# Tuning a nanobody against porphobilinogen deaminase

The starting design is a 126-residue nanobody that lays its CDR3 loop along a strand of porphobilinogen deaminase from Gammaproteobacteria. All structures and binding outcomes here are computed, not measured.

Target sequence: MDDQRVRALLAPLNHHETATRIFCERAMNNRLQGGCQVPIGSYSELQGDQIWLRALVGEPDGSKMVRGEITGPAIDGEALGTQLAEQLLADGAKEILDELYGNA

Starting nanobody: QVQLVESGGGSVQAGGSLRLSCAASGNILSFQAVGWFRQAPGKEREGVAALNIRFGRTYYADSVKGRFTVSLDNAKNTVYLQMNSLKPEDTALYYCAAGKIIIESRPLDEKYYDYWGQGTQVTVSA

The predicted pose of the binder on its target:
């Protein structure tokens, strides 16, 4: 097996894992409807067939923050991202975002 | 799909100790959090302790801080609540619960916990 064929066999695996994390994080960010000036952070990891996602929404000066985490099957990553965003909104993030969007 | 079964409840004199166990039928590591809740007669159910499973971070209600310890045994797929220096006001039905979400500012809010056991009674006599 030449070097190029070995690389081709490995590349889809690396892209799939990166895409899974990106789509999970994007689903979370999109549900929060964040703009350029909104301090929204997300970070995810894959562990086997599970994904873990951590997210926060905060005031730009750091005076208020809402943080949360969710875990579940990686195949459900986009739904998990949306679900965490909805829970953050219910538990303080909506007020933060409303203040920021109302000023914009 | 996941069942949680509590055990270890019973009667004890004030000042005594008990250890509650919560055995899961599925993989406990598939959850973000496990919590212990209690309901005394005529009162609302309240959060007592919780564990962020991934990072081992623990949270306690002020009323039990320093007396109760939550821990996880991955090999046994079991979460424990060690209760020391028990008081009559600790008398309640104790529930184990698990959830896929934790919001760090409200880790003991029962709305994040979707899977619940049937409860185990703890009675502390004066």
């Amino acid at each position: 097996m030449d070097d190029q064929r070995v690389r081709a066999l490995l590349a889809p695996l690396n892209h799939h894992e990166t895409a899974t994390r990106i789509f999970c994080e994007r689903a979370m960010n999109n549900r929060l409807q964040g703009g350029c000036q909104v301090p929204i952070g997300s970070y995810s990891e894959l562990q086997g067939d599970q994904i873990w996602l951590r997210a926060l929404v905060g005031e730009p000066d750091g005076s208020k923050m809402v943080r949360g985490e969710i875990t579940g099957p990686a195949i459900d990553g986009e739904a998990l991202g949306t679900q965490l965003a909805e829970q953050l909104l219910a538990d303080g993030a909506k007020e933060i975002l409303d203040e920021l969007y109302g000023n914009a | 799909q996941v069942q949680l079964v509590e055990s270890g409840g019973g009667s004890v004199q004030a000042g005594g100790s008990l250890r509650l166990s919560c055995a899961a039928s599925g993989n406990i590591l598939s959850f973000q959090a496990v919590g212990w809740f209690r309901q005394a007669p005529g009162k609302e159910r309240e959060g007592v302790a919780a564990l962020n499973i991934r990072f081992g971070r623990t949270y306690y209600a002020d009323s039990v801080k320093g007396r109760f310890t939550v821990s996880l045994d991955n090999a046994k797929n079991t979460v424990y609540l060690q209760m020391n220096s028990l008081k009559p006001e600790d008398t309640a039905l104790y529930y184990c619960a698990a959830g896929k979400i934790i919001i760090e500012s409200r880790p003991l809010d029962e709305k994040y916990y979707d899977y619940w056991g049937q409860g185990t009674q703890v009675t502390v006599s004066a």

Residues are numbered sequentially along each chain, without an antibody numbering scheme. In CDR3, the backbones of Lys100, Ile102 and Glu104 hydrogen-bond to those of target Thr71, Glu69 and Arg67, respectively. Ile101, Ile103, Arg106, Lys111 and Tyr112 face a target helix carrying Gln83, Gln87, Leu88 and Asp91. CDR1 and CDR2 gather around target Glu69, with CDR2 also reaching Glu45, Gln47 and Trp52.

Every substitution is in the nanobody. Each mutant is made from, and compared with, the best design so far, called the parent.

## 1. Positions 102 and 104

This mutant has serine in place of both Ile102 and Glu104, which pair with and rest against target Glu69 and Arg67, respectively. What does this do to affinity?

Prediction: It lowers it sharply.

No reliable pose emerges. Serine can make the same backbone bonds, so the loss may lie in side-chain packing or loop shape.

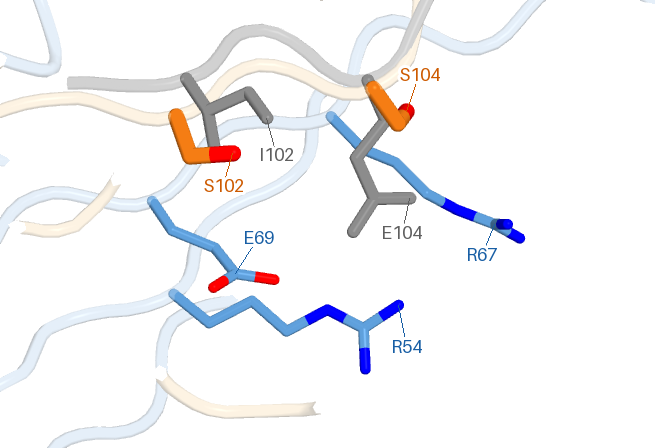
Ser102 and Ser104 overlaid on the parent's pose near target Arg54, Arg67 and Glu69, with old side chains gray, new ones orange and target residues blue. Dashes in these pictures mark polar contacts in a single prediction; the text follows the consensus of the predictions, so the two can differ.

## 2. Positions 53 and 100

Here leucine stands in place of Ile53, which has no lasting target contact, and histidine in place of Lys100, the backbone partner of target Thr71. How does binding shift, if at all?

Prediction: It shifts upward, and this mutant becomes the parent.

His100 keeps the pairing and adds a hydrogen bond to Thr71's backbone. Nanobody Gln32 also reaches Thr71, while Ile103 leaves target Leu88. Leu53 stays clear of the target, so the extra bonding is a plausible cause, though neither substitution is tested alone.

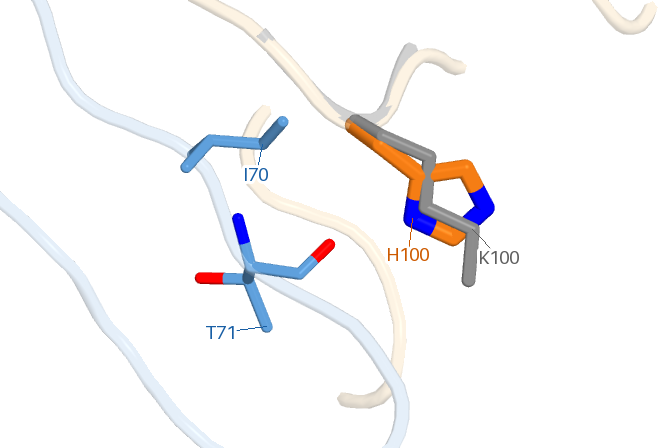
His100 beside target Ile70 and Thr71.

## 3. Positions 101 and 104

Take asparagine in place of Ile101, which lies against target Ile70, Gln83 and Gln87, and glutamine in place of Glu104, whose negative charge sits near target Glu69. Would this mutant lose grip?

Prediction: Yes, its grip would loosen greatly.

The model finds no convincing placement. Any relief of charge repulsion may be outweighed by putting a polar amide against greasy Ile70.

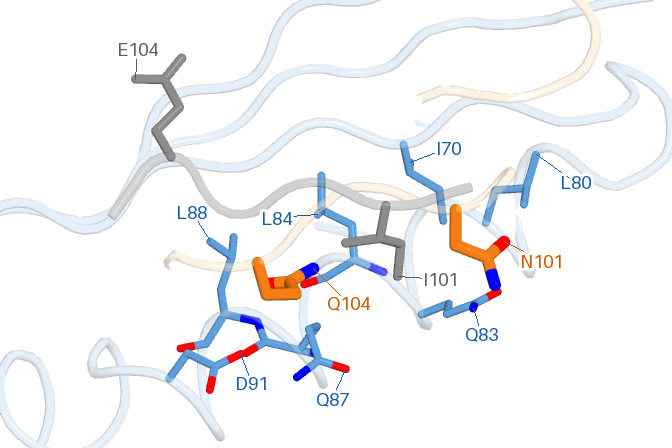
Asn101 and Gln104 overlaid on the parent's pose, with target Ile70, Gln83 and Gln87.

## 4. Positions 52 and 55

CDR2 receives isoleucine in place of Asn52, which hydrogen-bonds to target Glu69, and tryptophan in place of Phe55, which leans on target Trp52 and Glu69. Is this mutant at least as good as the parent?

Prediction: Yes, it roughly matches it, but the parent stays.

Ile52 only grazes Glu69, while Trp55 hydrogen-bonds to it and keeps the Trp52 contact, perhaps compensating. CDR3 gains packing on the target helix as Gln32 and His100 give up contacts with target Thr71.

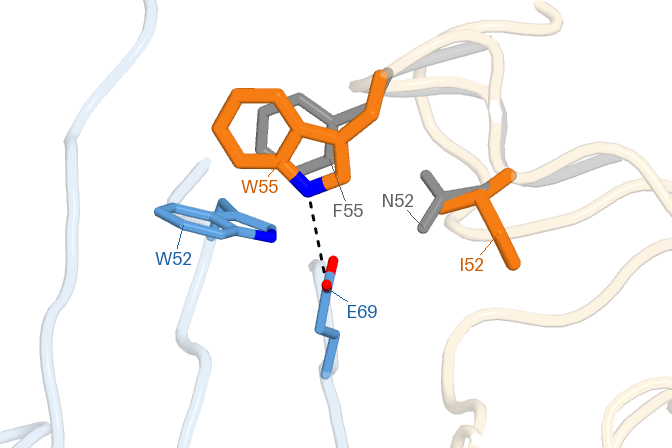
Ile52 and Trp55 with target Trp52 and Glu69.

## 5. Positions 32 and 103

Consider serine in place of Gln32, which bonds to and covers target Glu69 and Thr71, and glutamine in place of Ile103, which touches target Gln87. Is this a gain or a loss for binding?

Prediction: Seemingly a large loss.

The pose becomes uncertain. Serine is probably too short to cover the strand, and glutamine may suit the helix face less well than a hydrocarbon does.

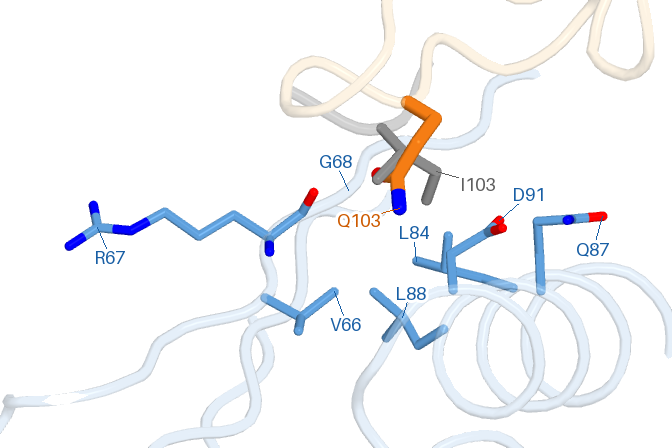
Gln103 overlaid on the parent's pose near target Leu84, Gln87 and Leu88.

## 6. Positions 52 and 104

Now arginine comes in place of Asn52, a hydrogen-bond partner of target Glu69, and glycine in place of Glu104, which pairs with target Arg67. Does this weaken or strengthen the grip?

Prediction: It weakens it severely.

No dependable complex forms. Arginine complements Glu69 in charge but may not fit, and flexible glycine could slacken the paired strand.

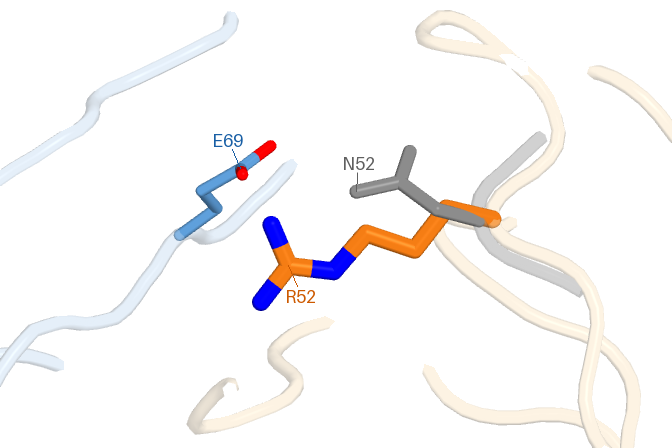
Arg52 overlaid on the parent's pose beside target Glu69.

## 7. Positions 30 and 103

This mutant carries alanine in place of Ser30, which skims target Gln50 and Thr71, and threonine in place of Ile103, next to target Gln87. What happens to affinity?

Prediction: It falls steeply.

The nanobody has no clear docking position. Since Ser30 contributes little contact, suspicion falls on threonine, which is branched like isoleucine but smaller and more polar.

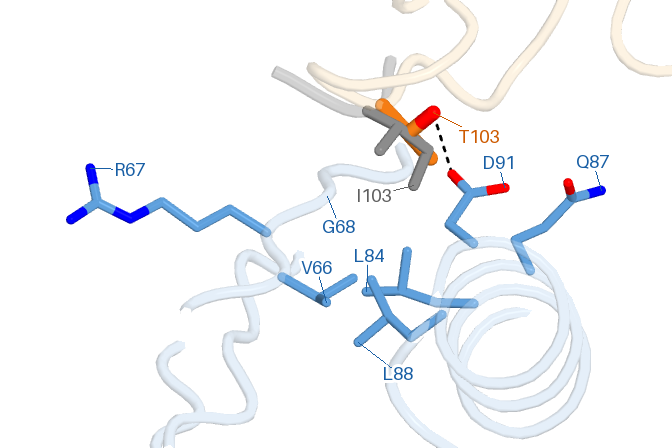
Thr103 among target Leu84, Gln87 and Leu88.

## 8. Positions 100 and 106

Try methionine in place of His100, which bonds to target Thr71, and glutamine in place of Arg106, which forms a salt bridge with target Asp91. Which way, if any, does binding move?

Prediction: It moves far downward.

No trustworthy pose remains. Methionine lacks histidine's hydrogen-bonding ring and glutamine lacks arginine's charge, so either could be responsible.

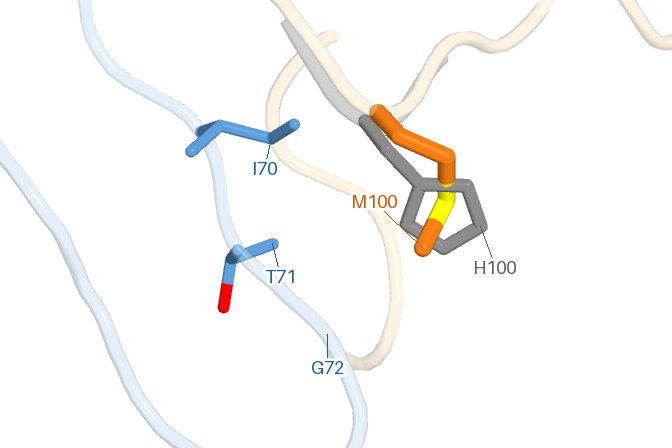
Met100 near target Ile70, Thr71 and Gly72.

## 9. Positions 103 and 106

With tyrosine in place of Ile103, against target Gln87, and histidine in place of Arg106, against target Asp91, both substitutions face the helix. Would the nanobody's hold slip?

Prediction: Yes, it would loosen a great deal.

The model cannot settle on a complex. Tyrosine may crowd the helix, while the shorter, mostly neutral histidine is an unlikely salt-bridge partner.

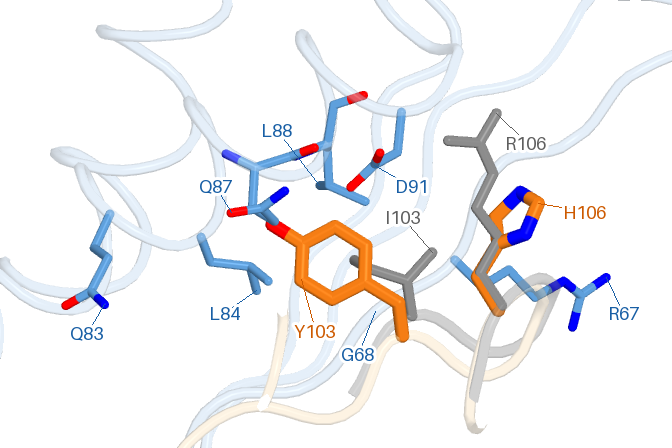
Tyr103 and His106 overlaid on the parent's pose near target Gln87, Leu88 and Asp91.

## 10. Positions 101 and 112

Next is valine in place of Ile101, which spans target Ile70, Gln83 and Gln87, and glutamate in place of Tyr112, which rests on target Gln87 and hydrogen-bonds to Asp91. Does this mutant reach the parent's standard?

Prediction: No, it falls far short.

Its placement is unresolved. Glutamate removes a ring and brings negative charge toward Asp91, a likely penalty, and valine may underfill its site.

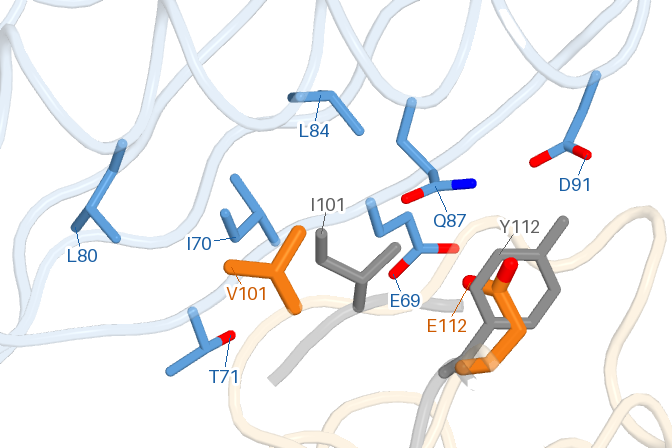
Val101 and Glu112 overlaid on the parent's pose near target Ile70, Gln87 and Asp91.

## 11. Positions 30 and 32

CDR1 takes asparagine in place of Ser30, at the fringe of target Gln50 and Thr71, and leucine in place of Gln32, which hydrogen-bonds to target Glu69 and Thr71. Does binding gain or lose?

Prediction: Seemingly it gains, and this mutant is the new parent.

Asn30 stays peripheral, while Leu32 lies across target Glu69, Ile70 and Thr71. That nonpolar cover may outweigh the lost glutamine bonds, though its effect is not isolated. Also gone are nanobody Arg54's salt bridge to target Glu45, His100's extra bond to Thr71 and Ile101's contact with Gln87.

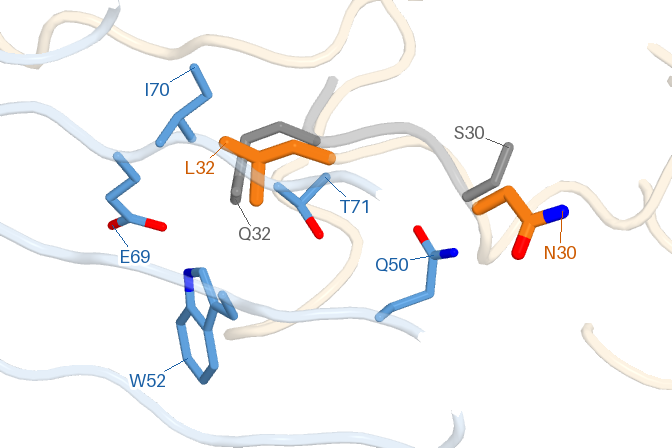
Asn30 and Leu32 with target Gln50, Glu69, Ile70 and Thr71.

## 12. Positions 32 and 102

Suppose arginine is in place of Leu32, which covers target Glu69 through Thr71, and leucine in place of Ile102, the backbone partner of Glu69. Is the grip stronger or weaker?

Prediction: It is much weaker.

No credible pose results. Arginine may be too long and charged for this patch, and leucine lacks the branching near the backbone that helps isoleucine favor a strand.

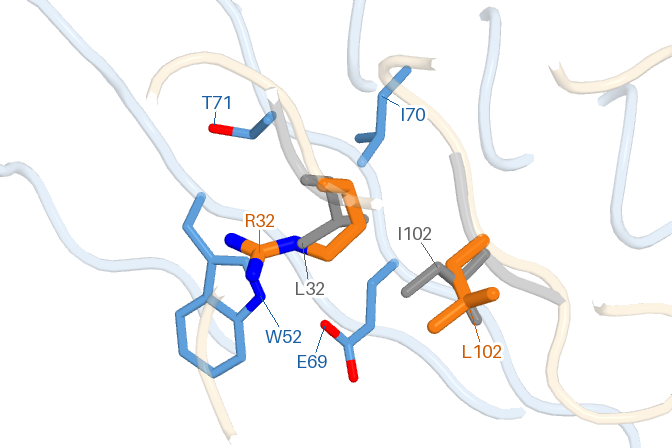
Arg32 and Leu102 near target Trp52, Glu69, Ile70 and Thr71.

## 13. Positions 100 and 104

Lysine returns in place of His100, with tryptophan in place of Glu104. The outgoing residues pair with and press against target Thr71 and Arg67, respectively. How does affinity respond?

Prediction: It drops.

Both pairings survive, and Trp104 replaces the charge repulsion with a hydrogen bond to target Glu69. These contacts do not explain the decline, although it agrees with the earlier hint that histidine suits position 100.

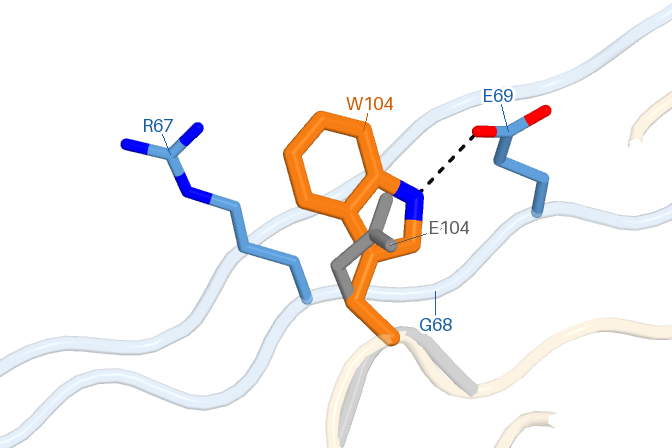
Trp104 beside target Arg67, Gly68 and Glu69.

## 14. Positions 54 and 102

Here alanine is in place of nanobody Arg54, which hydrogen-bonds to target Gln47 and Thr71 and lies on Trp52. Valine is in place of Ile102, opposite target Glu69. Does binding shift?

Prediction: It shifts sharply downward.

The binding mode is left undefined. Valine also favors strands, so the likelier cause is alanine's lack of reach, though position 102 may need isoleucine's exact shape.

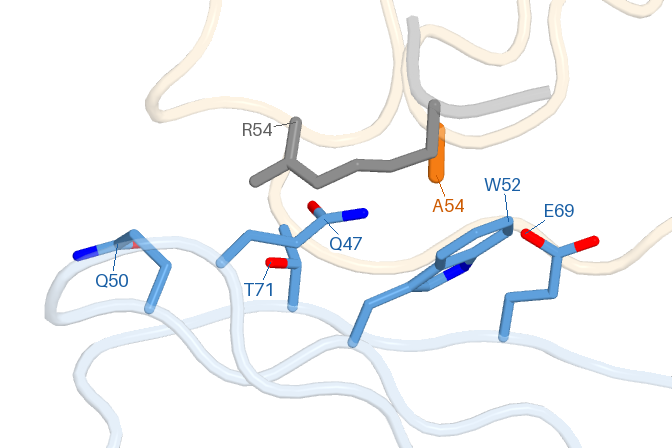
Ala54 overlaid on the parent's pose near target Gln47, Trp52 and Thr71.

## 15. Positions 31 and 104

This mutant has leucine in place of both Phe31, which brushes target Thr71, and Glu104, which sits on target Arg67 near Glu69. Would it lose its hold?

Prediction: Yes, its hold would loosen considerably.

Yet the pose persists, and both leucines keep the old contacts without the charge repulsion. Asn30 even reaches target Gly72, and nanobody Arg54 regains its bridge to target Glu45. The contacts leave this loss unexplained.

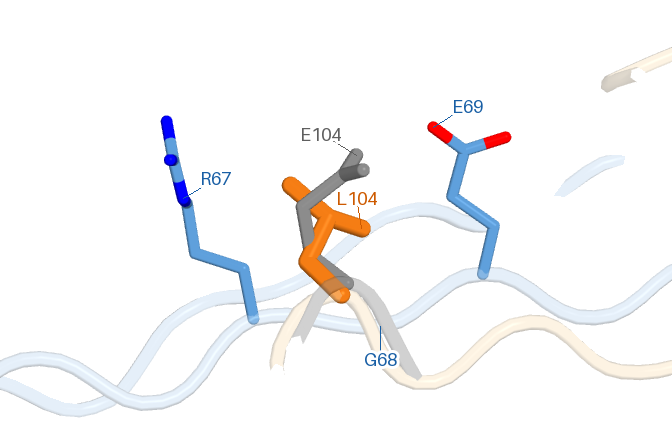
Leu104 beside target Arg67, Gly68 and Glu69.

## 16. Positions 32 and 102

Take phenylalanine in place of Leu32, which lies over target Glu69 through Thr71, and lysine in place of Ile102, paired with Glu69. Does this mutant at least equal the parent?

Prediction: No, it misses by a wide margin.

No firm pose appears. The rigid ring may be too bulky, and lysine's attraction to Glu69 may not make up for isoleucine's shape.

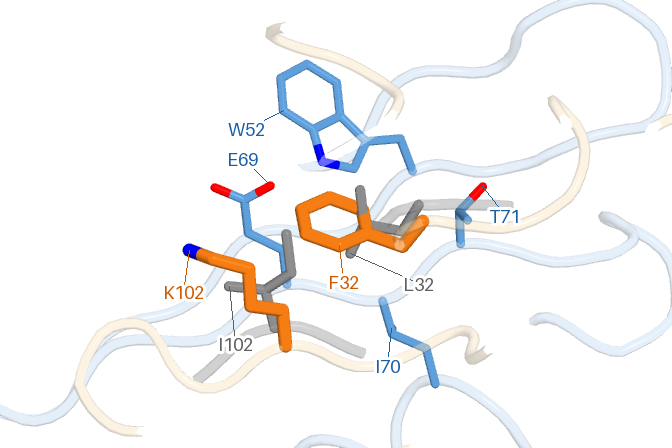
Phe32 and Lys102 near target Trp52, Glu69, Ile70 and Thr71.

## 17. Positions 32 and 103

Now lysine is in place of Leu32, on the target strand around Ile70, and valine in place of Ile103, which currently touches target Gln87 and Asp91. Is that a gain or a loss?

Prediction: Seemingly a heavy loss.

The complex is poorly defined. Burying lysine's charge could be costly, and even valine's slight shortening may leave a gap against the helix.

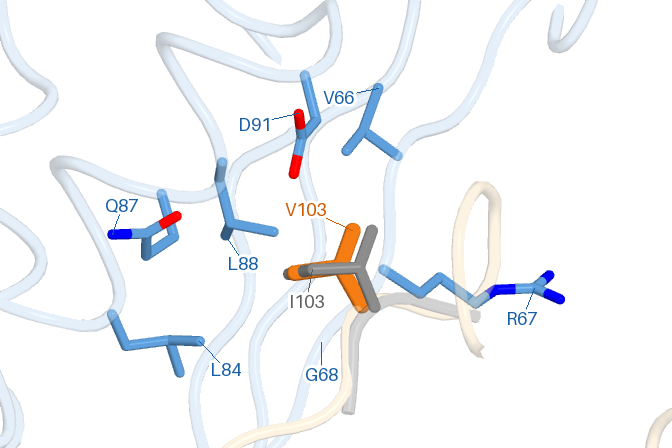
Val103 near target Gln87, Leu88 and Asp91.

## 18. Positions 32 and 54

Consider asparagine in place of Leu32, over target Glu69 through Thr71, and serine in place of nanobody Arg54, which contacts target Gln47, Trp52 and Thr71. Does the grip weaken or strengthen?

Prediction: It weakens drastically.

The model offers no secure arrangement. Asparagine approaches leucine's size but is polar, and serine probably cannot reach arginine's partners.

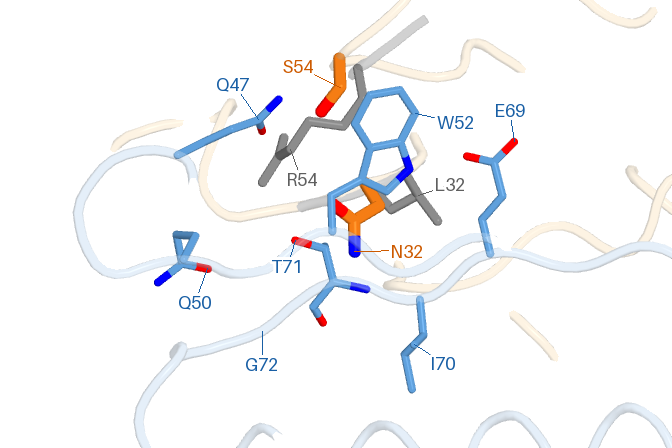
Asn32 and Ser54 overlaid on the parent's pose near target Gln47, Trp52, Glu69 and Thr71.

## 19. Positions 54 and 112

This mutant has lysine in place of nanobody Arg54, which contacts target Gln47, Trp52 and Thr71, and phenylalanine in place of Tyr112, which rests on target Gln87 and hydrogen-bonds to Asp91. What does this do to affinity?

Prediction: It raises it, and both substitutions are kept.

Lys54 keeps the Gln47 bond and Trp52 contact, adds packing on Gln47 and releases Thr71. Phe112 stays on Gln87 without the Asp91 bond, and Lys111 loses its salt bridge to Asp91. Closer packing may help, but the contacts do not clearly explain the gain.

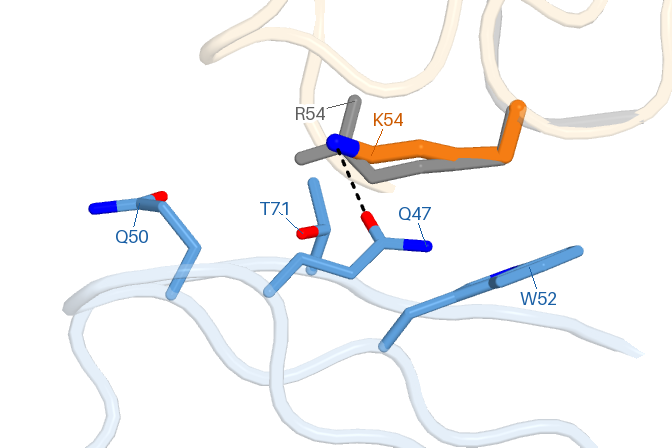
Lys54 with target Gln47, Gln50, Trp52 and Thr71.

## What this target wants

Mutant 19 is the best design, carrying Asn30, Leu32, Leu53, Lys54, His100 and Phe112. It is predicted to bind far better than the start, with moderate confidence in the modelled interface.

Final nanobody: QVQLVESGGGSVQAGGSLRLSCAASGNILNFLAVGWFRQAPGKEREGVAALNLKFGRTYYADSVKGRFTVSLDNAKNTVYLQMNSLKPEDTALYYCAAGHIIIESRPLDEKFYDYWGQGTQVTVSA

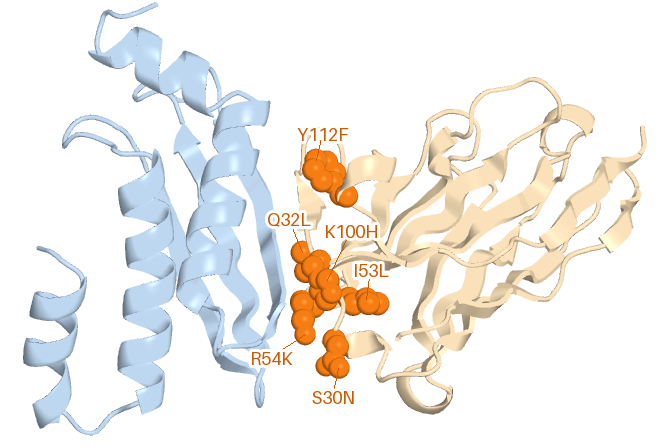
The final complex, with the target pale blue, the nanobody pale orange and side chains that differ from the start as orange spheres.

Because every mutant changes two positions, single-residue preferences remain inferences. The predictions favor a CDR3 whose His100, Ile102 and Glu104 pair by backbone with target Thr71, Glu69 and Arg67. They favor isoleucine at 101 and 103 against the target helix, an aromatic ring at 112 on Gln87, and arginine at 106 for Asp91.

In the other loops, they favor a medium-sized nonpolar side chain at 32 across the target strand, and a long, positive one at 54 reaching target Gln47 and Trp52. An aromatic residue at 55 covers Trp52, and a hydrogen-bond donor at 52 or 55 serves target Glu69.

They disfavor small, charged or aromatic residues at 32, short ones at 54, an acid at 112 and replacements for Arg106. Every mutant that alters positions 101 through 104 fares worse, including those that remove Glu104's apparent charge clash, so that stretch looks best left intact.